Mutating a nanobody against a Bacteroidota WG repeat-containing protein

The target was a WG repeat-containing protein from Bacteroidota.

Target sequence: MRVDFKDYIIELCNDSGYALDSTDNSVNYQFQYFDGLELEDRVIPTSKHSISVSKNGTEISSAIIAEIGGATTIHDNSFLIKNDSIFICYCNRVYSLSFPFLLKNWSKELDWATCFEVYAFEDDLIVHGETQITRVDEKGNIKWQFDGRDIFVAPDGHSTFSIANQEIIVSDWEGYYYRLNGEGKLIEEWKDKQ

Starting nanobody: DVQLVESGGGLVQAGGSLRLSCAASGFTFRSYTMYWGRQAPGKGREWVSGILPIGGSAAYASSVKGRFTISRDNAKNTLYLQMNNLKPEDTALYYCVKRDFYFDSDSGTIILIEYWGQGTQVTVSS

Predicted structure:
Amino acid sequence: MRVDFKDYIIELCNDSGYALDSTDNSVNYQFQYFDGLELEDRVIPTSKHSISVSKNGTEISSAIIAEIGGATTIHDNSFLIKNDSIFICYCNRVYSLSFPFLLKNWSKELDWATCFEVYAFEDDLIVHGETQITRVDEKGNIKWQFDGRDIFVAPDGHSTFSIANQEIIVSDWEGYYYRLNGEGKLIEEWKDKQ
Amino acid sequence: DVQLVESGGGLVQAGGSLRLSCAASGFTFRSYTMYWGRQAPGKGREWVSGILPIGGSAAYASSVKGRFTISRDNAKNTLYLQMNNLKPEDTALYYCVKRDFYFDSDSGTIILIEYWGQGTQVTVSS
């Protein structure tokens, strides 16, 4: 996936062939992050995603992130560039890296199972996870988390997450809908009648 | 190919116990979050419990919390569910689950791809 941001080109890719403990890789990254792994156990990552940042055809920085658990797909809302940071959903974690240099600021488990999407929300972030909706500040401090009755994905594949008018509407697998305010308080709950 | 084979179901009296097993193959079991789900007669599938790959951190639906215990043996590629204090409302087909997520660029939505086995029947008599 290629993203244009100001004068930067950002490339996000799956690199399933990259070996974390090898010098024989065909591609080398400036940084390697794997905060949820125990390399001594020879764990096989479920996801290996690379990120590179370039400007005017010159690479500024690159990183590879490896984790286990529920795999996050690379897409437009799986990452967010805000201020001087890039926030990346990666399995059950979100990584905050400095932008454009990709130095790790923090990583946090922001869903028990899988983080799907990250959005800007006022001065903070909202993370759409498999089991939780999380509001977190840019320093990684969780303000609140909300749990539904089931996972926040629909069986028919309709959209289950939106932010509008500083409110969050999310639905779960059983067809329950939740409207949350910015404080994470449940304002309204209903069930899809169909 | 992902294969999940559940066993250990049966008929049990209310207040009784059962232990379910799930033999997994065709993927790197120890690297995936694994789940138990169930489907009662005339109802949709519901989530029961999940367990992270490492560290044994587990989550439970409120209806089973304190009564059910999920566990895994990564050396045997086997997932377990210990069910205690069973109630008639626990009667269901129980299945273990591997989940993959896919982003559909056409719809702009997250698509769940679930792999599950045939299931094992649990029937709790009153």
């Amino acid at each position: 996936m290629r993203v244009d941001f100001k004068d930067y080109i950002i490339e996000l890719c799956n690199d399933s062939g990259y070996a974390l403990d090898s010098t024989d890789n065909s591609v080398n990254y400036q940084f390697q992050y794997f905060d949820g792994l125990e390399l001594e156990d020879r764990v096989i990552p479920t996801s290996k995603h690379s990120i590179s940042v370039s400007k005017n055809g010159t690479e500024i920085s690159s990183a590879i992130i490896a984790e286990i658990g529920g795999a996050t797909t690379i897409h437009d809302n799986s990452f967010l560039i805000k201020n001087d940071s890039i926030f990346i959903c990666y399995c059950n974690r979100v990584y905050s890296l400095s932008f454009p240099f990709l130095l790790k600021n923090w990583s946090k488990e922001l869903d028990w199972a899988t983080c799907f999407e990250v959005y800007a929300f006022e001065d903070d972030l909202i993370v759409h996870g498999e089991t939780q909706i999380t509001r977190v500040d840019e320093k990684g401090n969780i303000k609140w988390q909300f749990d539904g009755r089931d996972i926040f994905v629909a069986p028919d594949g309709h959209s289950t997450f939106s932010i509008a008018n500083q409110e969050i509407i999310v639905s779960d697998w059983e067809g329950y809908y939740y409207r949350l305010n910015g404080e994470g308080k449940l304002i309204e709950e209903w069930k899809d009648k169909q | 190919d992902v294969q999940l084979v559940e066993s250990g179901g049966g008929l049990v009296q209310a207040g009784g116990s059962l232990r379910l097993s799930c033999a997994a193959s065709g993927f790197t079991f120890r690297s995936y979050t694994m789940y138990w789900g169930r489907q009662a007669p005339g109802k949709g599938r519901e989530w029961v419990s999940g367990i992270l790959p490492i560290g044994g951190s587990a989550a439970y639906a409120s209806s089973v919390k304190g009564r059910f215990t999920i566990s895994r043996d990564n050396a045997k590629n086997t997932l377990y569910l210990q069910m205690n204090n069973l109630k008639p409302e626990d009667t269901a087909l129980y299945y273990c689950v591997k989940r993959d997520f896919y982003f559909d660029s056409d719809s702009g939505t997250i698509i769940l791809i679930e792999y599950w086995g045939q299931g094992t029947q649990v029937t709790v008599s009153s």

All structures and binding effects here were predicted by computation, and none was measured in an experiment.

The first mutant was I51F+A58Y+F101I. In CDR2, I51 and A58 only grazed target W112, while F101 in CDR3 lay against target F116, E130 and V153. Once these mutations were made, the predicted interaction was severely undermined. No reliable bound structure emerged, and the loss could not be assigned to any one change.

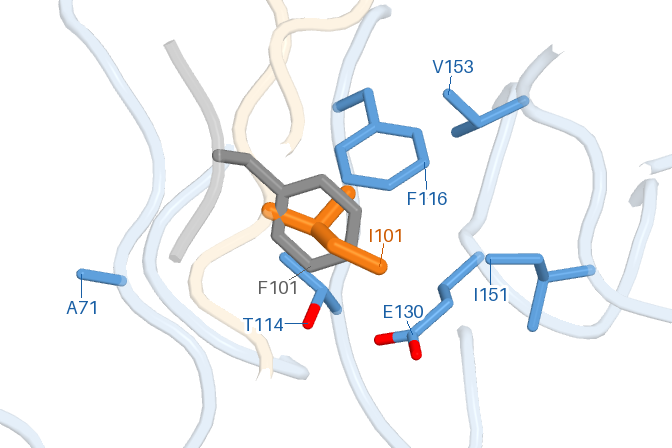
F101I laid onto the earlier design's pose, with the old side chain gray, the new one orange and target residues, including F116, E130 and V153, blue. Throughout, dashed lines are the polar contacts of just the one model drawn; some don't hold up in repeat predictions, and the text doesn't count them.

F101L changed only the ring that met target F116, E130 and V153. Following this mutation, the nanobody was predicted to bind far more weakly than the starting design. It found no dependable placement on the target. Leucine is also hydrophobic, so the site probably needed phenylalanine's size or flat face.

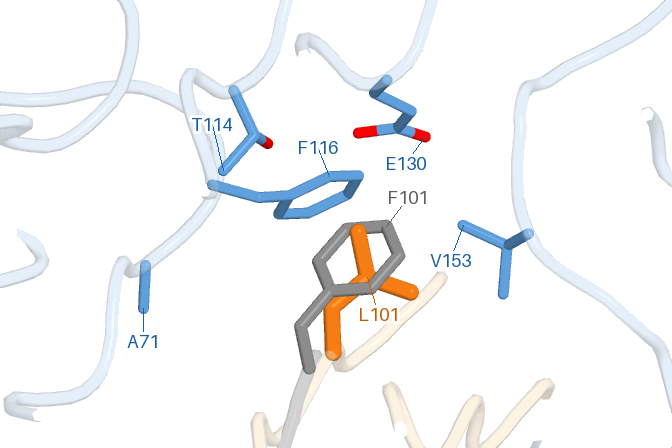
F101L with target T114, F116, E130 and V153.

S31A+L52N altered CDR1 and CDR2. S31 had hydrogen-bonded to the target backbone at I44 and G69, and L52 had rested on target W112. With the pair in place, modelled binding stayed about level, and the starting sequence remained the working design. A31 touched target T46 and made a backbone hydrogen bond with G70. N52 stayed against target W112 and bonded to its backbone, perhaps offsetting contacts lost around target V43 and I44.

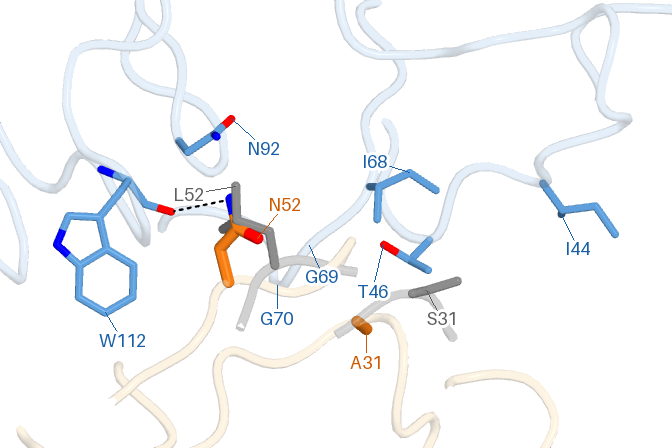
S31A+L52N with target I44, T46, G69, G70 and W112.

S57E+F103Y replaced a CDR2 serine hydrogen-bonded to target W112 and a CDR3 ring lying on target T73 and H75. Following these changes, the modelled complex showed impaired binding. E57 touched W112 without the hydrogen bond, and Y103 kept only the H75 contact. Either loss could have been responsible.

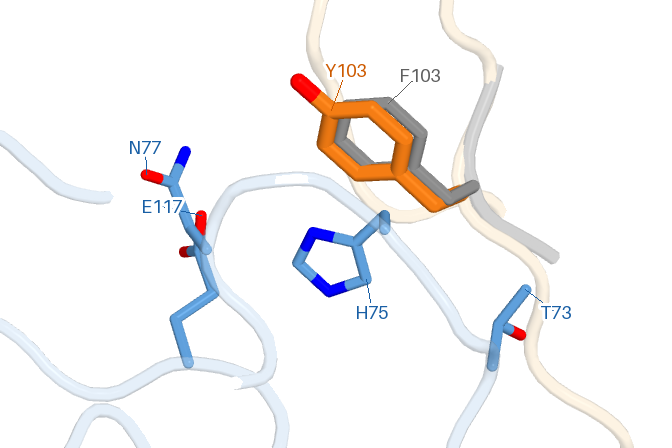
F103Y with target T73, H75, N77 and E117.

F101K+F103Q exchanged the CDR3 rings that covered target F116, E130 and V153, and target T73 and H75, respectively. This mutant was expected to bind far less tightly than the working design. Its position on the target was uncertain. Lysine could in principle pair with target E130, but that apparently did not make up for the lost aromatic surface.

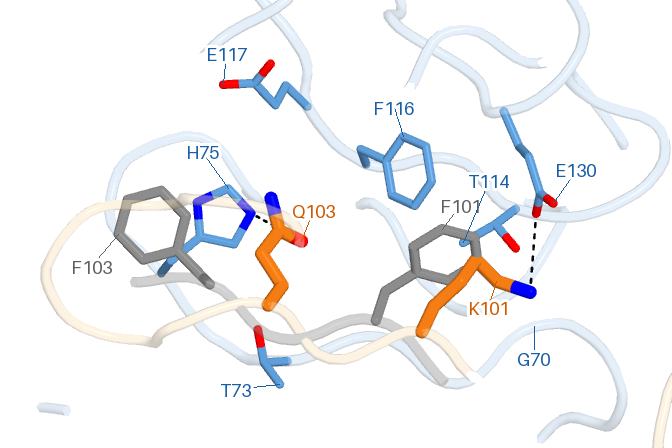
F101K+F103Q with target T73, H75, F116 and E130.

L52R changed the CDR2 leucine resting on target W112. The mutant's predicted affinity rose far above that of the working design, and L52R was carried forward. R52 still lay on W112, but also hydrogen-bonded to its backbone and to target N92. Nearby, binder Y32 reached target G70, and binder T33 made a backbone hydrogen bond with target G69. Arginine probably suited the site because its long stem preserved the packing while its tip reached polar partners.

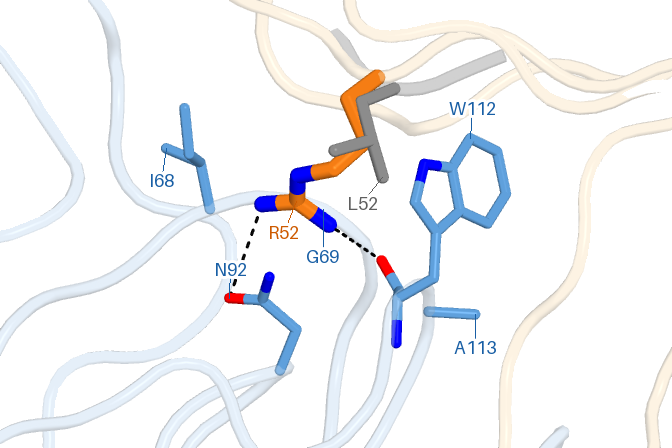
L52R with target I68, G69, N92 and W112.

G50E+R52H changed a CDR2 glycine at the fringe of target W112 and the arginine engaging target N92 and W112. Once both were made, the computed interaction was greatly undermined. H52 held N92 but lost W112, and E50 sat close to target D111 and E130. Repulsion among those acidic side chains likely compounded the lost packing.

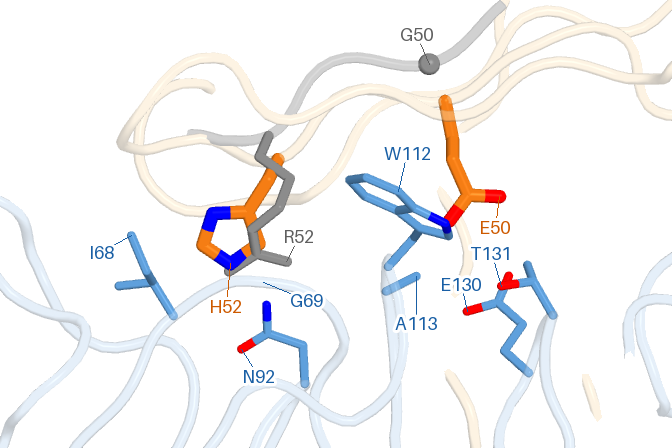
G50E+R52H with target N92, W112 and E130.

T28I+P53S involved a CDR1 contact with target I44 and a CDR2 contact with target I68 and G69. Following these mutations, the nanobody was predicted to bind much more weakly. I28 still met I44, but S53 scarcely reached the proline's partners. Binder R52 traded its bond to target N92 for a salt bridge with target E109, suggesting that the rigid proline had helped position the loop.

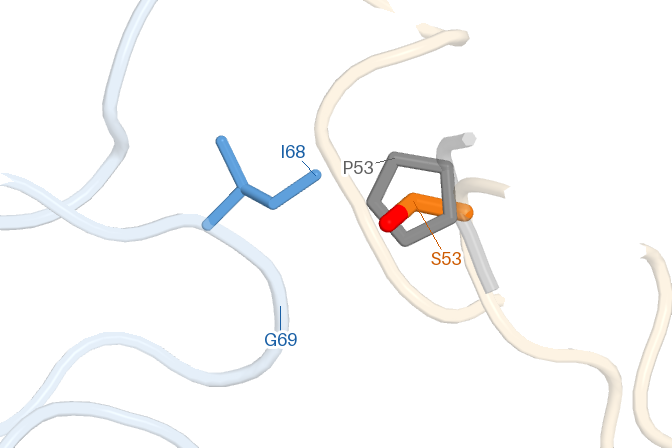
P53S with target I68 and G69.

Y32T shortened the CDR1 side chain that leaned on target T46 and G70. With it in place, predicted binding fell. T32 had no lasting contact with the target, and binder F101 lost a contact with target T114. Threonine was probably too short to span the gap.

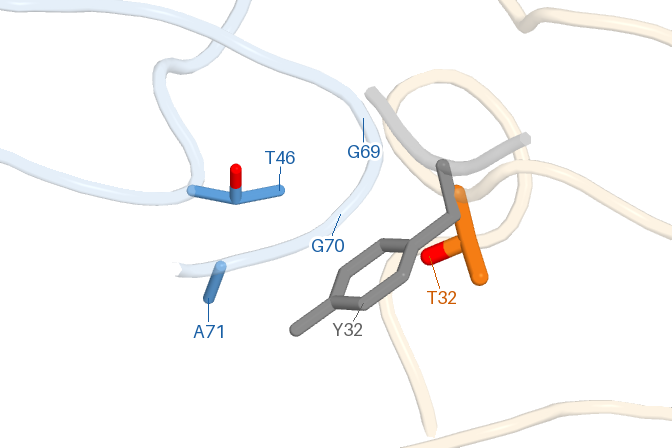
Y32T with target T46, G69, G70 and A71.

P53E replaced the proline on target I68 and G69, this time alone. Following it, the modelled complex showed heavily impaired binding. E53 touched I68 and hydrogen-bonded to the G69 backbone, but binder R52 again switched from target N92 to E109. Binder Y32 also left target G70, and binder T33 lost its backbone bond to target G69. The same rearrangement with serine and glutamate pointed to a structural role for proline.

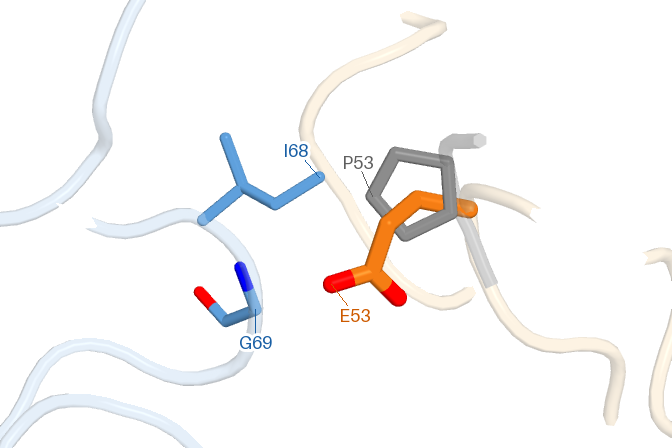
P53E with target I68 and G69.

F101I, now on its own, replaced the ring contacting target T114, F116, E130 and V153. This mutant was expected to bind less tightly than the working design. I101 retained T114 and F116 but not E130 or V153, so the smaller, branched side chain seemed to fill only part of the site.

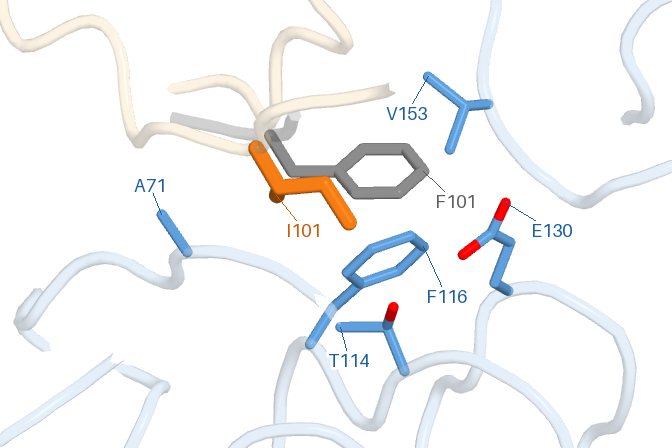
F101I with target T114, F116, E130 and V153.

Y32D put an acid where tyrosine had met target T46 and G70. The mutant's predicted affinity sank below that of the working design. D32 merely brushed target T46 and G69, and binder T33 lost its backbone bond to G69. As with threonine, a short side chain apparently could not stand in for the ring.

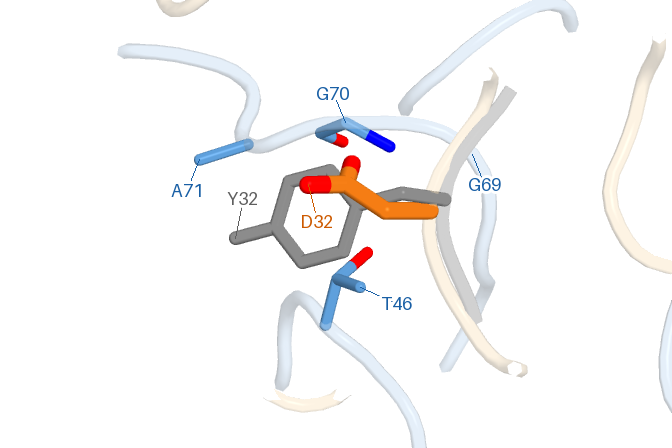
Y32D with target T46, G69, G70 and A71.

R30S+T33N+S107G spanned CDR1 and CDR3. R30 had skimmed target D41, R42 and V43, T33 had contacted target G69 and W112, and S107 had grazed target G157. Once these mutations were made, the predicted interaction was strengthened, and all three entered the working design. S30 hardly touched the target, N33 kept G69 but not W112, and the G107 backbone hydrogen-bonded to target N77. Binder F103 gained target T72 and F116, although binder F101 lost target T114 and V153. Glycine may have let CDR3 settle differently, but no mutation was isolated.

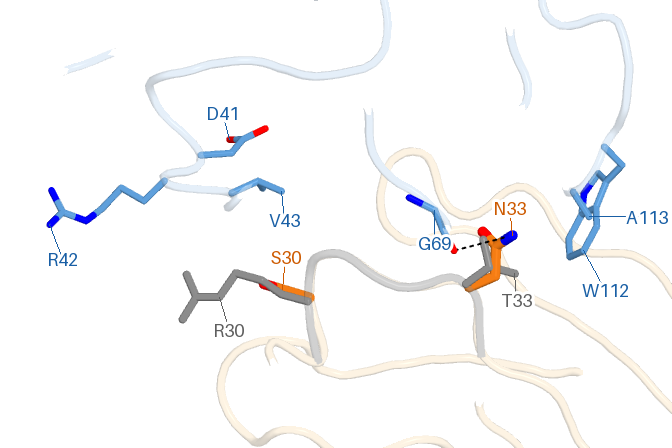
R30S+T33N with target D41, R42, V43, G69 and W112.

In Y35M+S105N+L112I, the CDR1 tyrosine had lain on target W112. In CDR3, S105 had shared a backbone hydrogen bond with target D76, and binder L112 had touched target W173. Following these mutations, the nanobody was predicted to bind more weakly. N105 kept the backbone bond and I112 added target V153 and P155, but M35 had no stable contact. The bond from binder S57 to target W112 and the salt bridge from binder R99 to target E130 also disappeared. These losses probably outweighed the added packing.

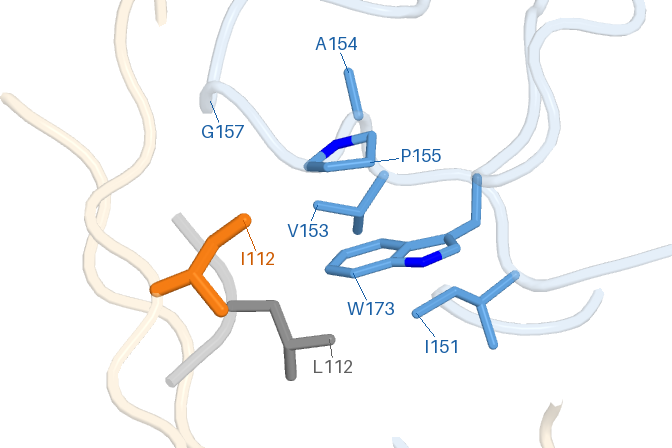
L112I with target V153, P155 and W173.

S31K+R52V+I111Y reached all three loops. S31 had bonded to target I44 and G69, R52 to target I68, N92 and W112, while I111 had only brushed target G157. With these mutations in place, computed binding fell steeply. K31 touched target I44 and bonded through its backbone to T46, V52 kept only the W112 packing, and Y111 found no steady partner. Losing arginine's hydrogen bonds was a plausible contributor, alongside the disturbed CDR1 contacts.

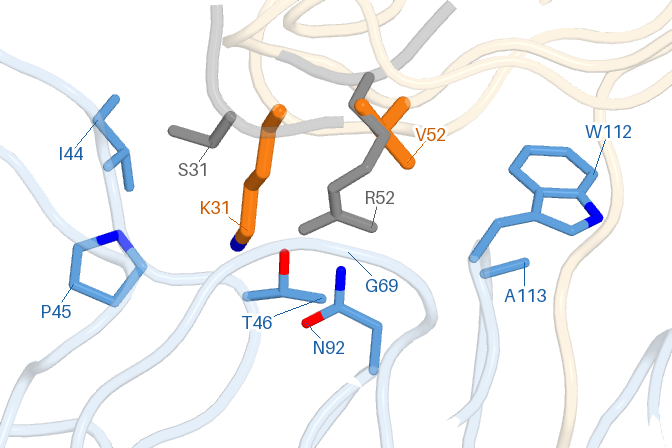
S31K+R52V with target I44, T46, N92 and W112.

F103Y+T109P altered CDR3, where F103 had met target T72, H75 and F116, and T109 had met target G157. Following the pair, the modelled complex showed improved binding, and this became the working design. Y103 kept the ring's contacts, added target T73 and hydrogen-bonded to the backbone of target A71. P109 lay on target H158 and S159 and may have stiffened the loop. F103Y had made no such bond when paired with S57E, so its value may have depended on the surrounding sequence, and its share here could not be separated from proline's.

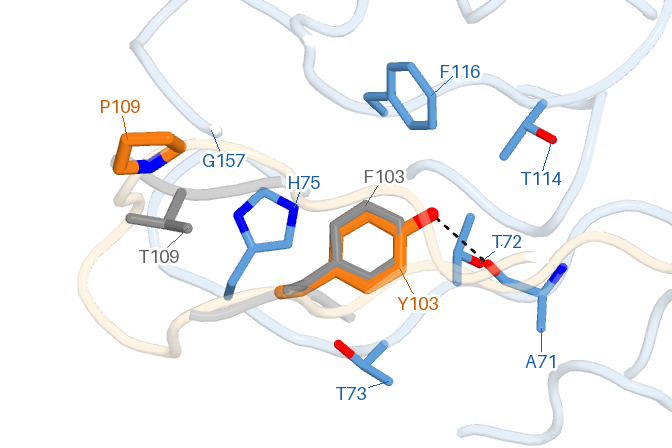
F103Y+T109P with target A71, T72, T73, H75, F116 and G157.

S31L+R52F+S57W put hydrophobic side chains at hydrogen-bonding positions: S31 had engaged target I44 and G69, R52 target N92 and W112, and S57 target W112. This mutant was expected to bind far less tightly than the working design. No trustworthy complex was obtained, leaving extra bulk and lost hydrogen bonds as possible but unconfirmed causes.

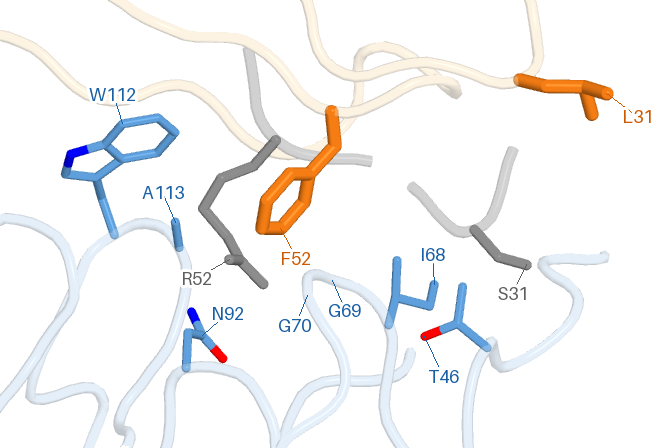
S31L+R52F with target T46, G69, N92 and W112.

S31D+S57N placed larger polar residues at the serine bonded to target I44 and G69 and the serine bonded to target W112. The mutant's predicted affinity sank far below that of the working design. D31 touched target I44 and T46 and kept the G69 bond, but lost the bond to the I44 backbone. N57 only skimmed target E109 and W112. Serine's small hydroxyl probably fitted one or both sites better.

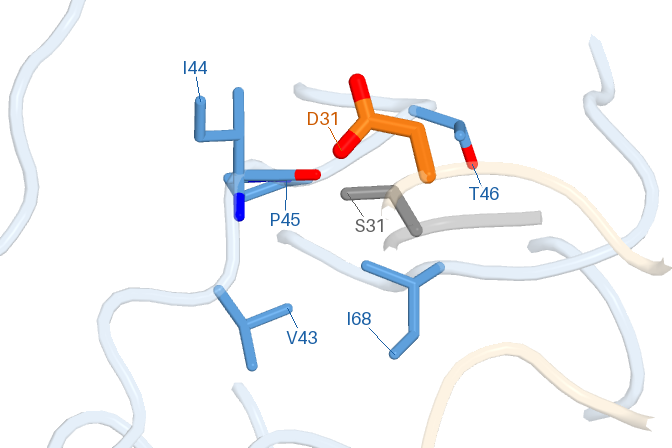
S31D with target V43, I44, P45 and T46.

The best design overall carried R30S+T33N+L52R+F103Y+S107G+T109P. It was predicted to bind far better than the starting nanobody, with a confidently modelled interface.

Its sequence: DVQLVESGGGLVQAGGSLRLSCAASGFTFSSYNMYWGRQAPGKGREWVSGIRPIGGSAAYASSVKGRFTISRDNAKNTLYLQMNNLKPEDTALYYCVKRDFYYDSDGGPIILIEYWGQGTQVTVSS

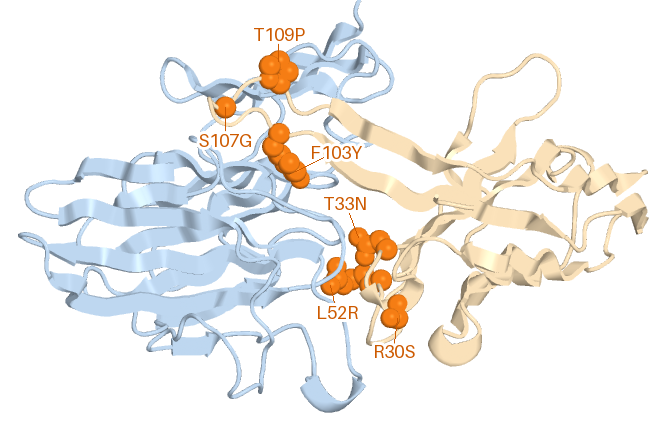
The whole final complex, with the target pale blue, the binder pale orange and side chains that differ from the start as orange spheres.

Around target W112 and N92, the predictions favored arginine at binder position 52, which combined packing with hydrogen bonding and gave the only gain traced to a single mutation. Binder Y35 and A59 also lay against that tryptophan, and binder S57 hydrogen-bonded to it. Along target I44, T46, I68 and G69, the preference was for a small residue at binder position 31, tyrosine at 32 and proline at 53.

In CDR3, the predictions favored phenylalanine at 101 against target F116 and E130, and an aromatic ring at 103 along target T72, T73 and H75, with binder R99 paired to target E130. Binder S30, N33, Y103, G107 and P109 were supported only in combination. The changes to avoid, by these predictions, were removing the rings at 32 or 101 and replacing P53. Combined mutants also argued against an acid at 50 near target D111 and E130, and against larger side chains at 31 and 57.